The antibody Fv covered a largely helical surface of a bacterial ABM domain-containing protein. This surface combined several acidic side chains, a hydrophobic patch of tryptophan and isoleucine, and a stretch of small residues that allowed a close approach.

The target had the sequence: MSNAGDRCIVVAFISPREGAFDQVKEILESVIPDVHEEPGCEFYALHEDTTGRLVFIEAWDSRELWINHTGLSAVATINERTTGLLATEPDVIEMYGLPVGGEKGVVPQTT

The starting Fv was: VH: QVQLLESGAELARPGASVKLSCKASGYSFRLYPLQWVRQRPGQGLEWIGAILLFPDEARYSQKFKGKATLTADTSSSTASMQLSSLASEDSAVYYCARGNVGTNYWGQGTSVTVSS VL: DIQMTQSPSSLSASLGGKVTITCKANQDISKRVAWYQHKPGKGPRLLIYYASTLQSGISSRFSGSGSGRDYSFSISNLEPEDAATYYCLQEYDILLTFGGGTKLEIK

Predicted complex (target, then binder):
């Protein structure tokens, strides 16, 4: 069990079906500014991995604020607009730091 | 098409419990929170809570903590709300609804009447 | 908790006219406001979300605006079918909050 109030780090893997990569990418990009305004969002950053998945790397001030995010408009928009465009359901992983070695052992804080 | 079908009207005595259900179809049930809202006679809409299906957790307004218990069964695409320790103030129409943004999918409402 | 103060609680207006309803939040909610129409015997109907975005299939007679804590909703060219109770809803926090409602009568 994570400590209450610990930063919540999230990796979300989103797998477009054949031919849908650009369309899914545009949908995900469209919500990012809105997510940055959500309570407790430290960062919400979209990546392409080397296998053709789209990947969010996220940091939230707490698990409760990440849970809050999952029930808000950006996630609903993603779900609605990506219907029929994904090969599999998104794979979402919450993680909690195990810090060692000072600054290099933590996910950096952003301002 | 998206549909939310609520269980039938309930008549209960004070102190009893009732369980309301909301059967979802036409969408991927696990991808959206399911909300519960009530309206007492002559009153406005009150948000009760939501059941999040990833992670599988409920959130409640402070007023309804201890009164409402929200659950969901993903195998049957059915959300449920148990209302406990019923009082006359709990007589209302109860709605289920899908999600926050674009929440334009509502159940038809379930009437709960608490009478002695 | 986020509180939404909606006003007025009731109003009457003439066919073809225009009305404006306001909601004020007790904190900045970054335009996370929706507006609903509710008629007896039916579930609420979403009209506007993100403060100003018209829901698909909803008449452009409905409009919304605002930012920060202060939000407005308007209906132009009033029709008899517009008689209903209207609610704002904050969607900034998963602990959703309705305004108190505005009962609109068409005279």
């Amino acid at each position: 069990m994570s400590n209450a109030g610990d930063r919540c780090i999230v990796v979300a893997f989103i797998s477009p079906r054949e031919g849908a990569f650009d369309q899914v990418k545009e949908i995900l990009e469209s919500v990012i500014p809105d997510v940055h305004e959500e309570p407790g969002c430290e960062f919400y950053a979209l990546h392409e991995d080397t296998t053709g998945r789209l990947v969010f790397i996220e940091a939230w001030d707490s698990r409760e604020l990440w849970i809050n995010h999952t029930g808000l408009s950006a996630v609903a928009t993603i779900n609605e607009r990506t219907t029929g465009l994904l090969a599999t359901e998104p794979d979402v992983i919450e993680m909690y730091g195990l810090p060692v070695g000072g600054e290099k052992g933590v996910v950096p804080q952003t301002t | 098409q998206v549909q939310l079908l609520e269980s039938g009207a309930e008549l209960a005595r004070p102190g009893a419990s009732v369980k309301l259900s909301c059967k979802a179809s036409g969408y991927s049930f696990r991808l959206y929170p399911l909300q519960w809202v009530r309206q007492r006679p002559g009153q406005g809409l009150e948000w009760i809570g939501a059941i999040l299906l990833f992670p599988d957790e409920a959130r409640y307004s402070q007023k309804f903590k201890g009164k409402a218990t929200l659950t969901a069964d993903t195998s049957s695409s059915t959300a449920s709300m148990q209302l406990s320790s019923l009082a006359s103030e709990d007589s209302a129409v109860y709605y289920c609804a899908r999600g926050n943004v674009g929440t334009n999918y509502w159940g038809q409402g379930t009437s709960v009447t608490v009478s002695s | 908790d986020i509180q939404m103060t909606q006003s007025p609680s009731s109003l009457s207006a003439s066919l073809g006219g225009k009305v404006t309803i306001t909601c004020k939040a007790n904190q900045d909610i970054s335009k996370r406001v929706a507006w609903y129409q509710h008629k007896p015997g039916k579930g609420p109907r979403l009209l506007i979300y993100y403060a100003s975005t018209l829901q698909s299939g909803i008449s452009s007679r409905f409009s919304g605006s605002g930012s920060g804590r202060d939000y407005s909703f308007s209906i132009s060219n009033l029709e008899p079918e517009d008689a209903a109770t209207y609610y704002c809803l904050q969607e900034y926090d998963i602990l959703l909050t309705f305004g108190g409602g505005t009962k609109l009568e068409i005279k």

All structures and changes in binding described here were computed from predicted interfaces, and none was measured. Binder residues carry the prefix H: or L: for the heavy or light chain, target residues carry none, and numbering is sequential along each chain.

The first round introduced H:P55L in CDR-H2, and the variant was predicted to be a better binder than the starting design. H:Pro55 had rested against Trp66 and Ile67, the hydrophobic patch. Leucine kept both contacts and also reached Thr70. Its longer, more flexible side chain probably fitted this patch better than the compact proline ring, and the variant became the current lead.

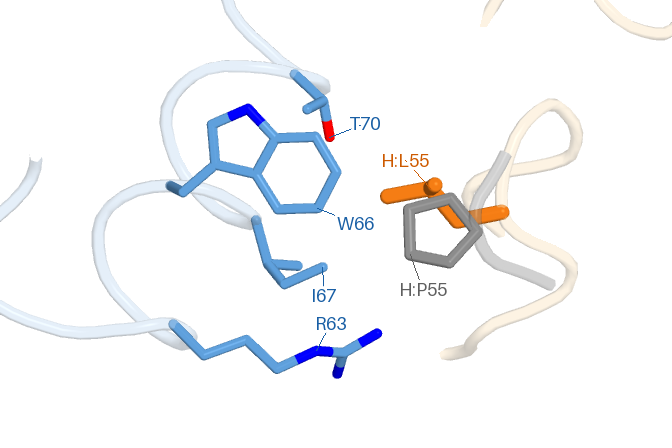
H:P55L is shown beside Trp66, Ile67 and Thr70, with the old side chain in gray, the new one in orange and target residues in blue. Dashes in these pictures mark polar contacts in a single prediction; the description keeps to bonds found in a majority of the models.

With L:Y92R/L:D93S present in round two, the modelled hold on the target stayed about the same. In CDR-L3, L:Arg92 lay against Pro39 as the tyrosine had and added a hydrogen bond to the backbone of Glu37. L:Ser93, like the aspartate, only grazed Asn68 and Leu72, while L:Tyr50 lost its contacts with Ser73. Making this loop more positive brought no evident advantage despite the acidic surface nearby, and the pair was not kept.

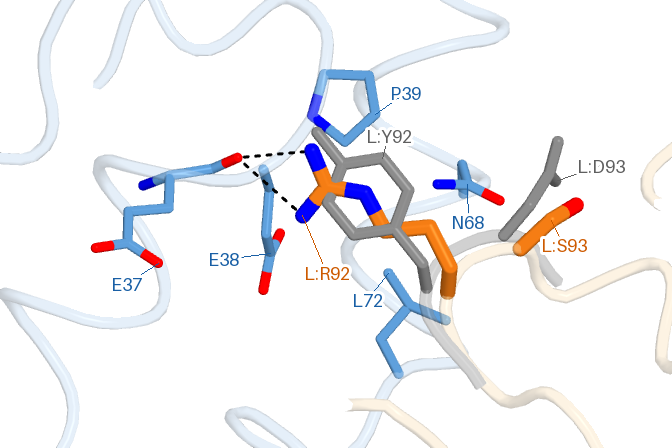
L:Y92R/L:D93S is shown with Glu37, Pro39, Asn68 and Leu72.

In round three, L:S30L/L:Y50F was computed to be binding-neutral. L:Leu30 remained at the fringe of Glu37, as the serine had been. In CDR-L2, replacing L:Tyr50 with phenylalanine removed both the hydrogen bond and the packing with Ser73, leaving a faint contact with Asp34. Elsewhere, H:Tyr32 settled against Glu80. The link from L:Tyr50 to Ser73 thus appeared dispensable, and the lead was unchanged.

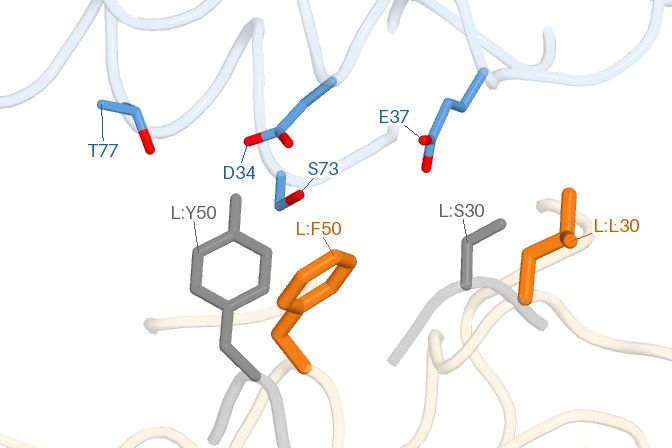
L:S30L/L:Y50F is shown with Asp34, Glu37 and Ser73.

After H:R59W/L:R32P in round four, predicted binding was reduced. H:Arg59 had formed a salt bridge with Glu64, which tryptophan could only lie against. L:Arg32 had paired with Asp34 and Glu37 and hydrogen-bonded to the Asp34 backbone, whereas proline simply met Pro39. New hydrogen bonds from L:Tyr50 to Glu38 and from the L:Tyr92 backbone to Asn68 did not compensate, and L:Ile94 left Gly71. Lost charge pairing was a plausible cause, although the cost could not be divided between the mutations. Both were discarded.

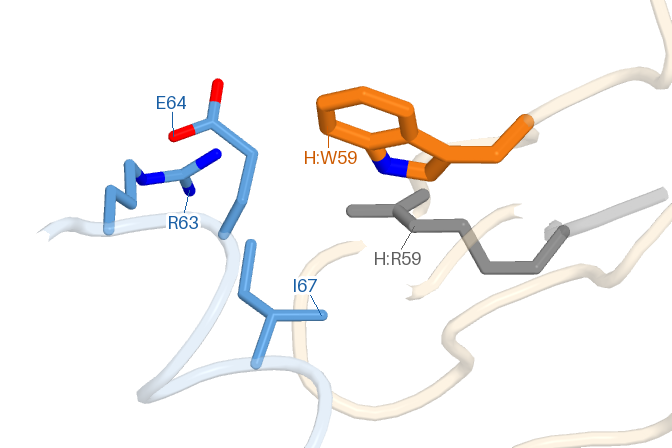
H:R59W is shown with Arg63, Glu64 and Ile67.

Round five tested L:S30I/L:E91Y, which seemed neutral for binding in the model. L:Ile30 packed against Glu37 more closely than serine had, but L:Tyr91, like the glutamate before it, scarcely reached Leu72. L:Tyr50 again parted from Ser73. Extra bulk at these peripheral positions apparently offered little, and the lead was retained.

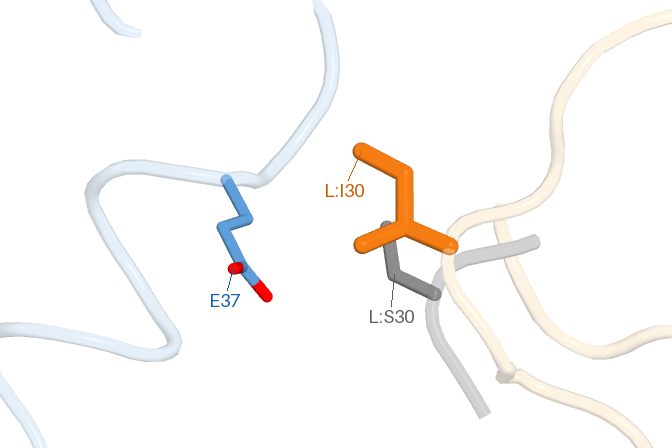
L:S30I is shown with Glu37.

The round six variant, H:Y32L/H:N100Y, was expected to be a poorer binder than the current lead. In CDR-H1, H:Leu32 preserved the packing against Ala76 and Asn79 but lost the tyrosine's hydrogen bond to the Glu80 backbone. In CDR-H3, H:Tyr100 spread over Leu72, Ser73 and Ala76, where asparagine had only brushed Ser73. Hydrogen bonds also appeared from H:Ser28 to Glu89 and from the L:Tyr92 backbone to Asn68. Either losing the ring of H:Tyr32 or crowding from H:Tyr100 may have outweighed these additions, and neither mutation was kept.

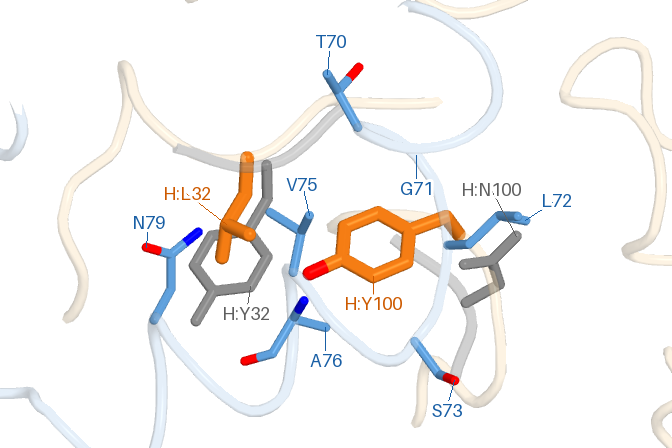
H:Y32L/H:N100Y is shown with Leu72, Ser73, Ala76 and Asn79, with the old binder superimposed on the new pose.

In round seven, the L:I94R variant was predicted to be a far worse binder than the current lead. L:Ile94 had hydrogen-bonded through its backbone to Asn68 and nestled against Asn68, Gly71 and Leu72. With arginine, the complex could not be modelled reliably, so no new contacts could be assigned. A long, charged side chain was presumably ill suited to this close, partly nonpolar site, and isoleucine stayed.

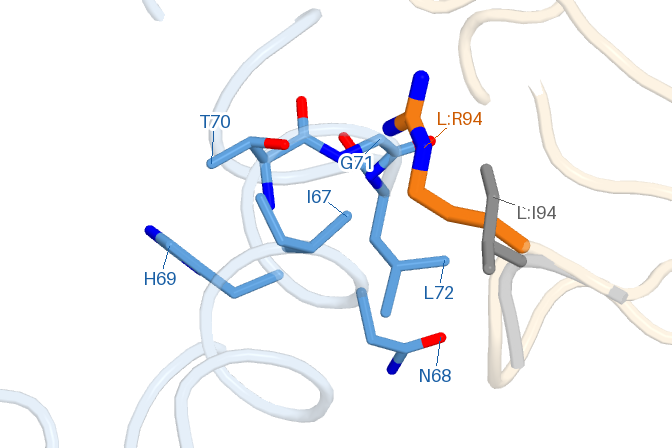
L:I94R is shown with Asn68, Gly71 and Leu72, with the variant superimposed on the earlier design's pose.

With L:R32N/L:D93T in round eight, the computed grip on the target held roughly steady. L:Asn32 made no persistent contact, giving up the arginine's salt bridges to Asp34 and Glu37. L:Thr93 remained marginal to Asn68 and Leu72, and L:Tyr50 lost Ser73. The pair was not adopted, but it suggested that the L:Arg32 salt bridges were expendable, and that the loss in round four owed more to the introduced proline or to replacing H:Arg59.

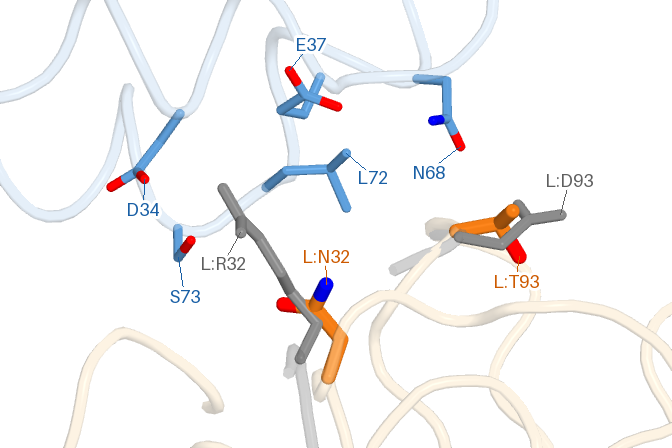
L:R32N/L:D93T is shown with Asp34, Glu37, Asn68 and Leu72.

H:N100G/H:V101P, in round nine, was a predicted gain for binding. H:Gly100 traded the asparagine's slight contact with Ser73 for an equally slight one with Ala76. H:Pro101 lay on Ala76 and Thr77, whereas valine had lain on Ser73, and L:Tyr50 stopped packing against Ser73. Glycine permits unusual backbone angles and proline restricts the backbone, so together they may have shaped CDR-H3 to suit the helix. Their contributions were not separated, and both entered the current lead.

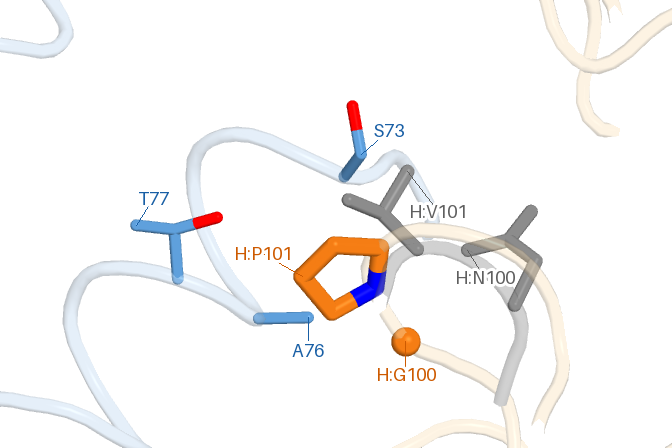
H:N100G/H:V101P is shown with Ser73, Ala76 and Thr77.

Following H:R59M/H:P101H in round ten, modelled binding declined. Methionine could not reproduce the salt bridge from H:Arg59 to Glu64 and only skimmed Ile67. Histidine exchanged the proline's packing on Ala76 and Thr77 for glancing contacts with Ser73 and Thr77, and a salt bridge between H:Arg30 and Glu89 also disappeared. Either mutation could have been responsible, and both were dropped.

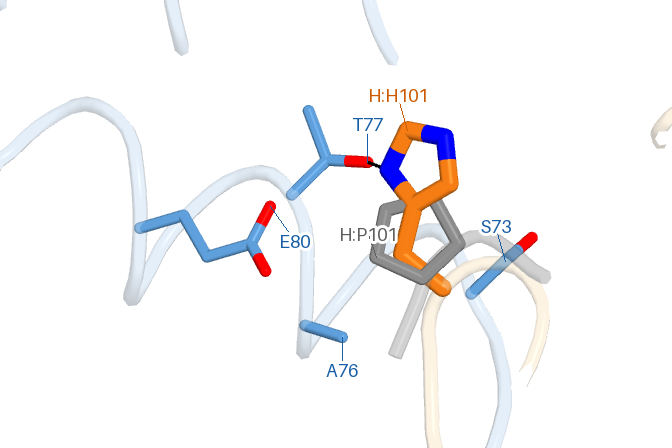
H:P101H is shown with Ser73, Ala76 and Thr77.

Round eleven examined H:P33A, which seemed to leave predicted binding as it was. H:Pro33 had sat against Gly71, which the smaller alanine hardly touched. Neither that packing nor the rigidity of the ring appeared essential, although proline remained in the lead.

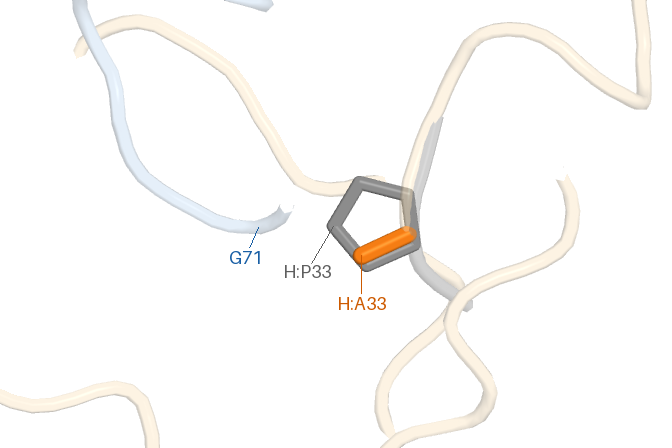
H:P33A is shown with Gly71.

The reversion H:L55P in round twelve was expected to give a poorer binder than the current lead. In this background leucine contacted Trp66 and Ile67, while proline contacted Ile67 and Thr70. Together with round one, this supported a preference for leucine, which was retained. Because proline could also reach Thr70, the advantage probably lay in the overall fit to the patch more than in any single contact.

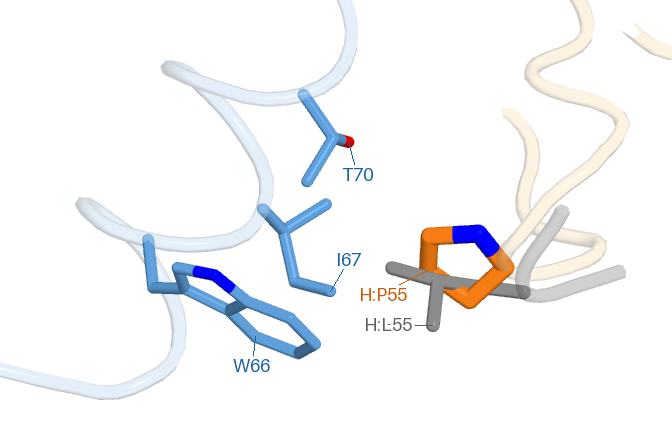
H:L55P is shown with Trp66, Ile67 and Thr70.

In round thirteen, the H:P33D/H:L55H variant was computed to bind about as well as the current lead. H:Asp33, like the earlier alanine, kept only a trace of the proline's contact with Gly71. H:His55 covered Trp66 and Ile67 as leucine had, and added packing and a hydrogen bond with Thr70. The patch therefore seemed to accept a polar ring of similar reach, though opposing effects of the two mutations could not be excluded. The lead did not change.

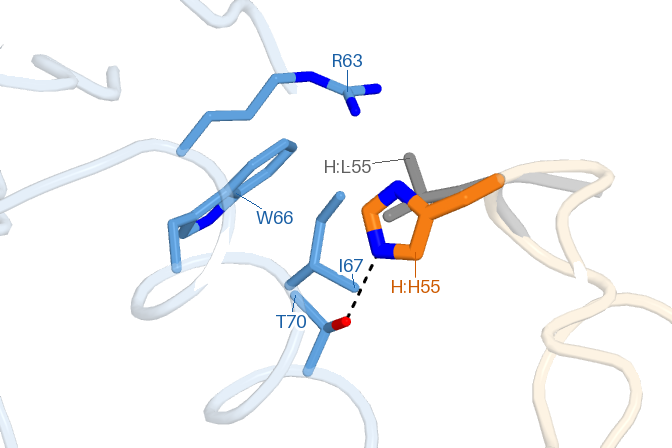
H:L55H is shown with Trp66, Ile67 and Thr70.

With H:L52Y/H:R59K in round fourteen, the predicted hold on the target loosened. H:Tyr52 pressed against Ile67 and Gly71, which leucine had only grazed, and H:Lys59 preserved the salt bridge to Glu64 while adding contact with Ile67. L:Ile94 shifted from Gly71 to Ile67, and the L:Tyr92 backbone gained a hydrogen bond to Asn68. These contacts did not readily explain the loss, and the pair was set aside.

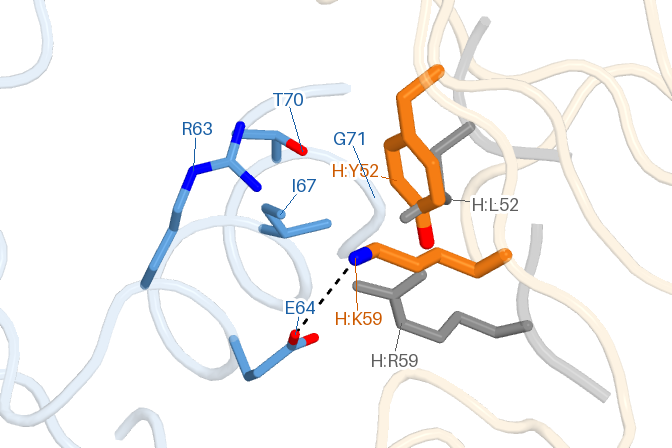
H:L52Y/H:R59K is shown with Glu64, Ile67 and Gly71.

Round fifteen introduced H:Y32F/L:D93T, which helped binding in the model. H:Phe32 gave up the tyrosine's hydrogen bonds to Glu80 and packed against that residue instead, while staying on Ala76 and Asn79. L:Thr93 added a light touch on Pro39 to those on Asn68 and Leu72, and L:Ile94 gained packing with Leu72. Burying a hydroxyl costs its interactions with water, so the ring alone may have served better. L:D93T had been part of a neutral pair in round eight, but neither mutation was tested alone. Both were carried forward.

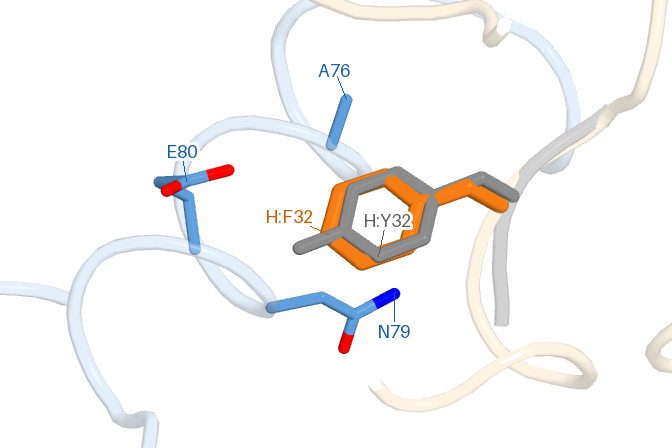
H:Y32F is shown with Ala76, Asn79 and Glu80.

H:L52I/H:F54L, in round sixteen, was expected to yield a weaker binder than the current lead. H:Ile52 sat more firmly on Gly71 than leucine had, but H:Leu54 lost the phenylalanine's contact with Val92 and only brushed Thr70, Val75 and Asn79. The salt bridge from H:Arg30 to Glu89 and the packing of H:Phe32 on Asn79 were also lost, although H:Arg59 no longer lay near the like charge of Arg63. Losing the aromatic ring's reach was a plausible cause, but it was not isolated. Neither mutation was kept.

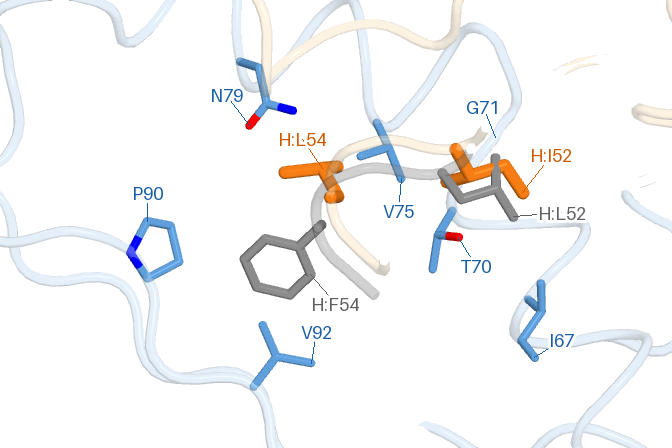
H:L52I/H:F54L is shown with Thr70, Gly71, Val75, Asn79 and Val92.

The best design overall was the lead from round fifteen, carrying H:Y32F/H:P55L/H:N100G/H:V101P/L:D93T. It was predicted to bind far better than the starting Fv, and its interface was modelled with confidence.

Its sequence was: VH: QVQLLESGAELARPGASVKLSCKASGYSFRLFPLQWVRQRPGQGLEWIGAILLFLDEARYSQKFKGKATLTADTSSSTASMQLSSLASEDSAVYYCARGGPGTNYWGQGTSVTVSS VL: DIQMTQSPSSLSASLGGKVTITCKANQDISKRVAWYQHKPGKGPRLLIYYASTLQSGISSRFSGSGSGRDYSFSISNLEPEDAATYYCLQEYTILLTFGGGTKLEIK

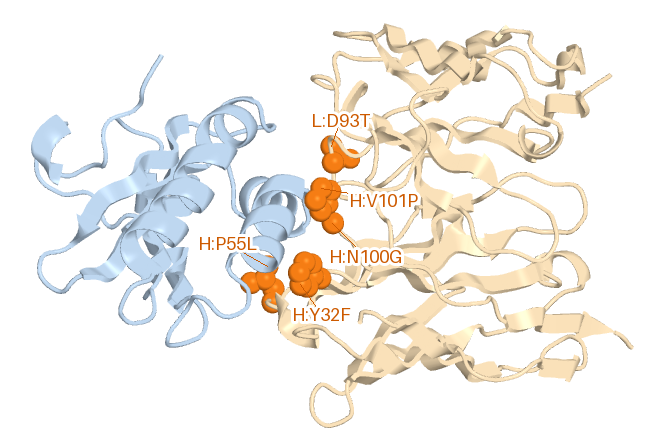
The whole final complex is shown with the target in pale blue, the binder in pale orange and the side chains that differ from the start as orange spheres.

Taken together, the predictions favored well-fitted nonpolar side chains along the target from Trp66 to Glu80. The clearest evidence, from single mutations, supported H:Leu55 over Trp66, Ile67 and Thr70, and L:Ile94 against Asn68, Gly71 and Leu72. Paired mutations pointed less directly to H:Phe32 on Ala76, Asn79 and Glu80, to the aromatic H:Phe54 on Val92, and to a compact CDR-H3 with H:Gly100 and H:Pro101, the latter resting on Ser73 in the final model. Around this core, salt bridges joined H:Arg30 to Glu89, H:Glu57 to Arg63, H:Arg59 to Glu64 and H:Arg98 to Glu80. Every variant that replaced H:Arg59 fared worse, though always alongside a second mutation, whereas the side-chain contacts of L:Arg32, L:Tyr50 and H:Pro33 appeared dispensable.

The predictions disfavored arginine in place of L:Ile94 most strongly, and also proline in place of H:Leu55. More tentatively, they argued against exchanging the aromatic rings at H:32 and H:54 for leucine, and against bulky tyrosines at H:52 and H:100. Added contacts and hydrogen bonds alone did not reliably improve predicted binding, which seemed to depend more on how well each side chain matched the shape of the surface.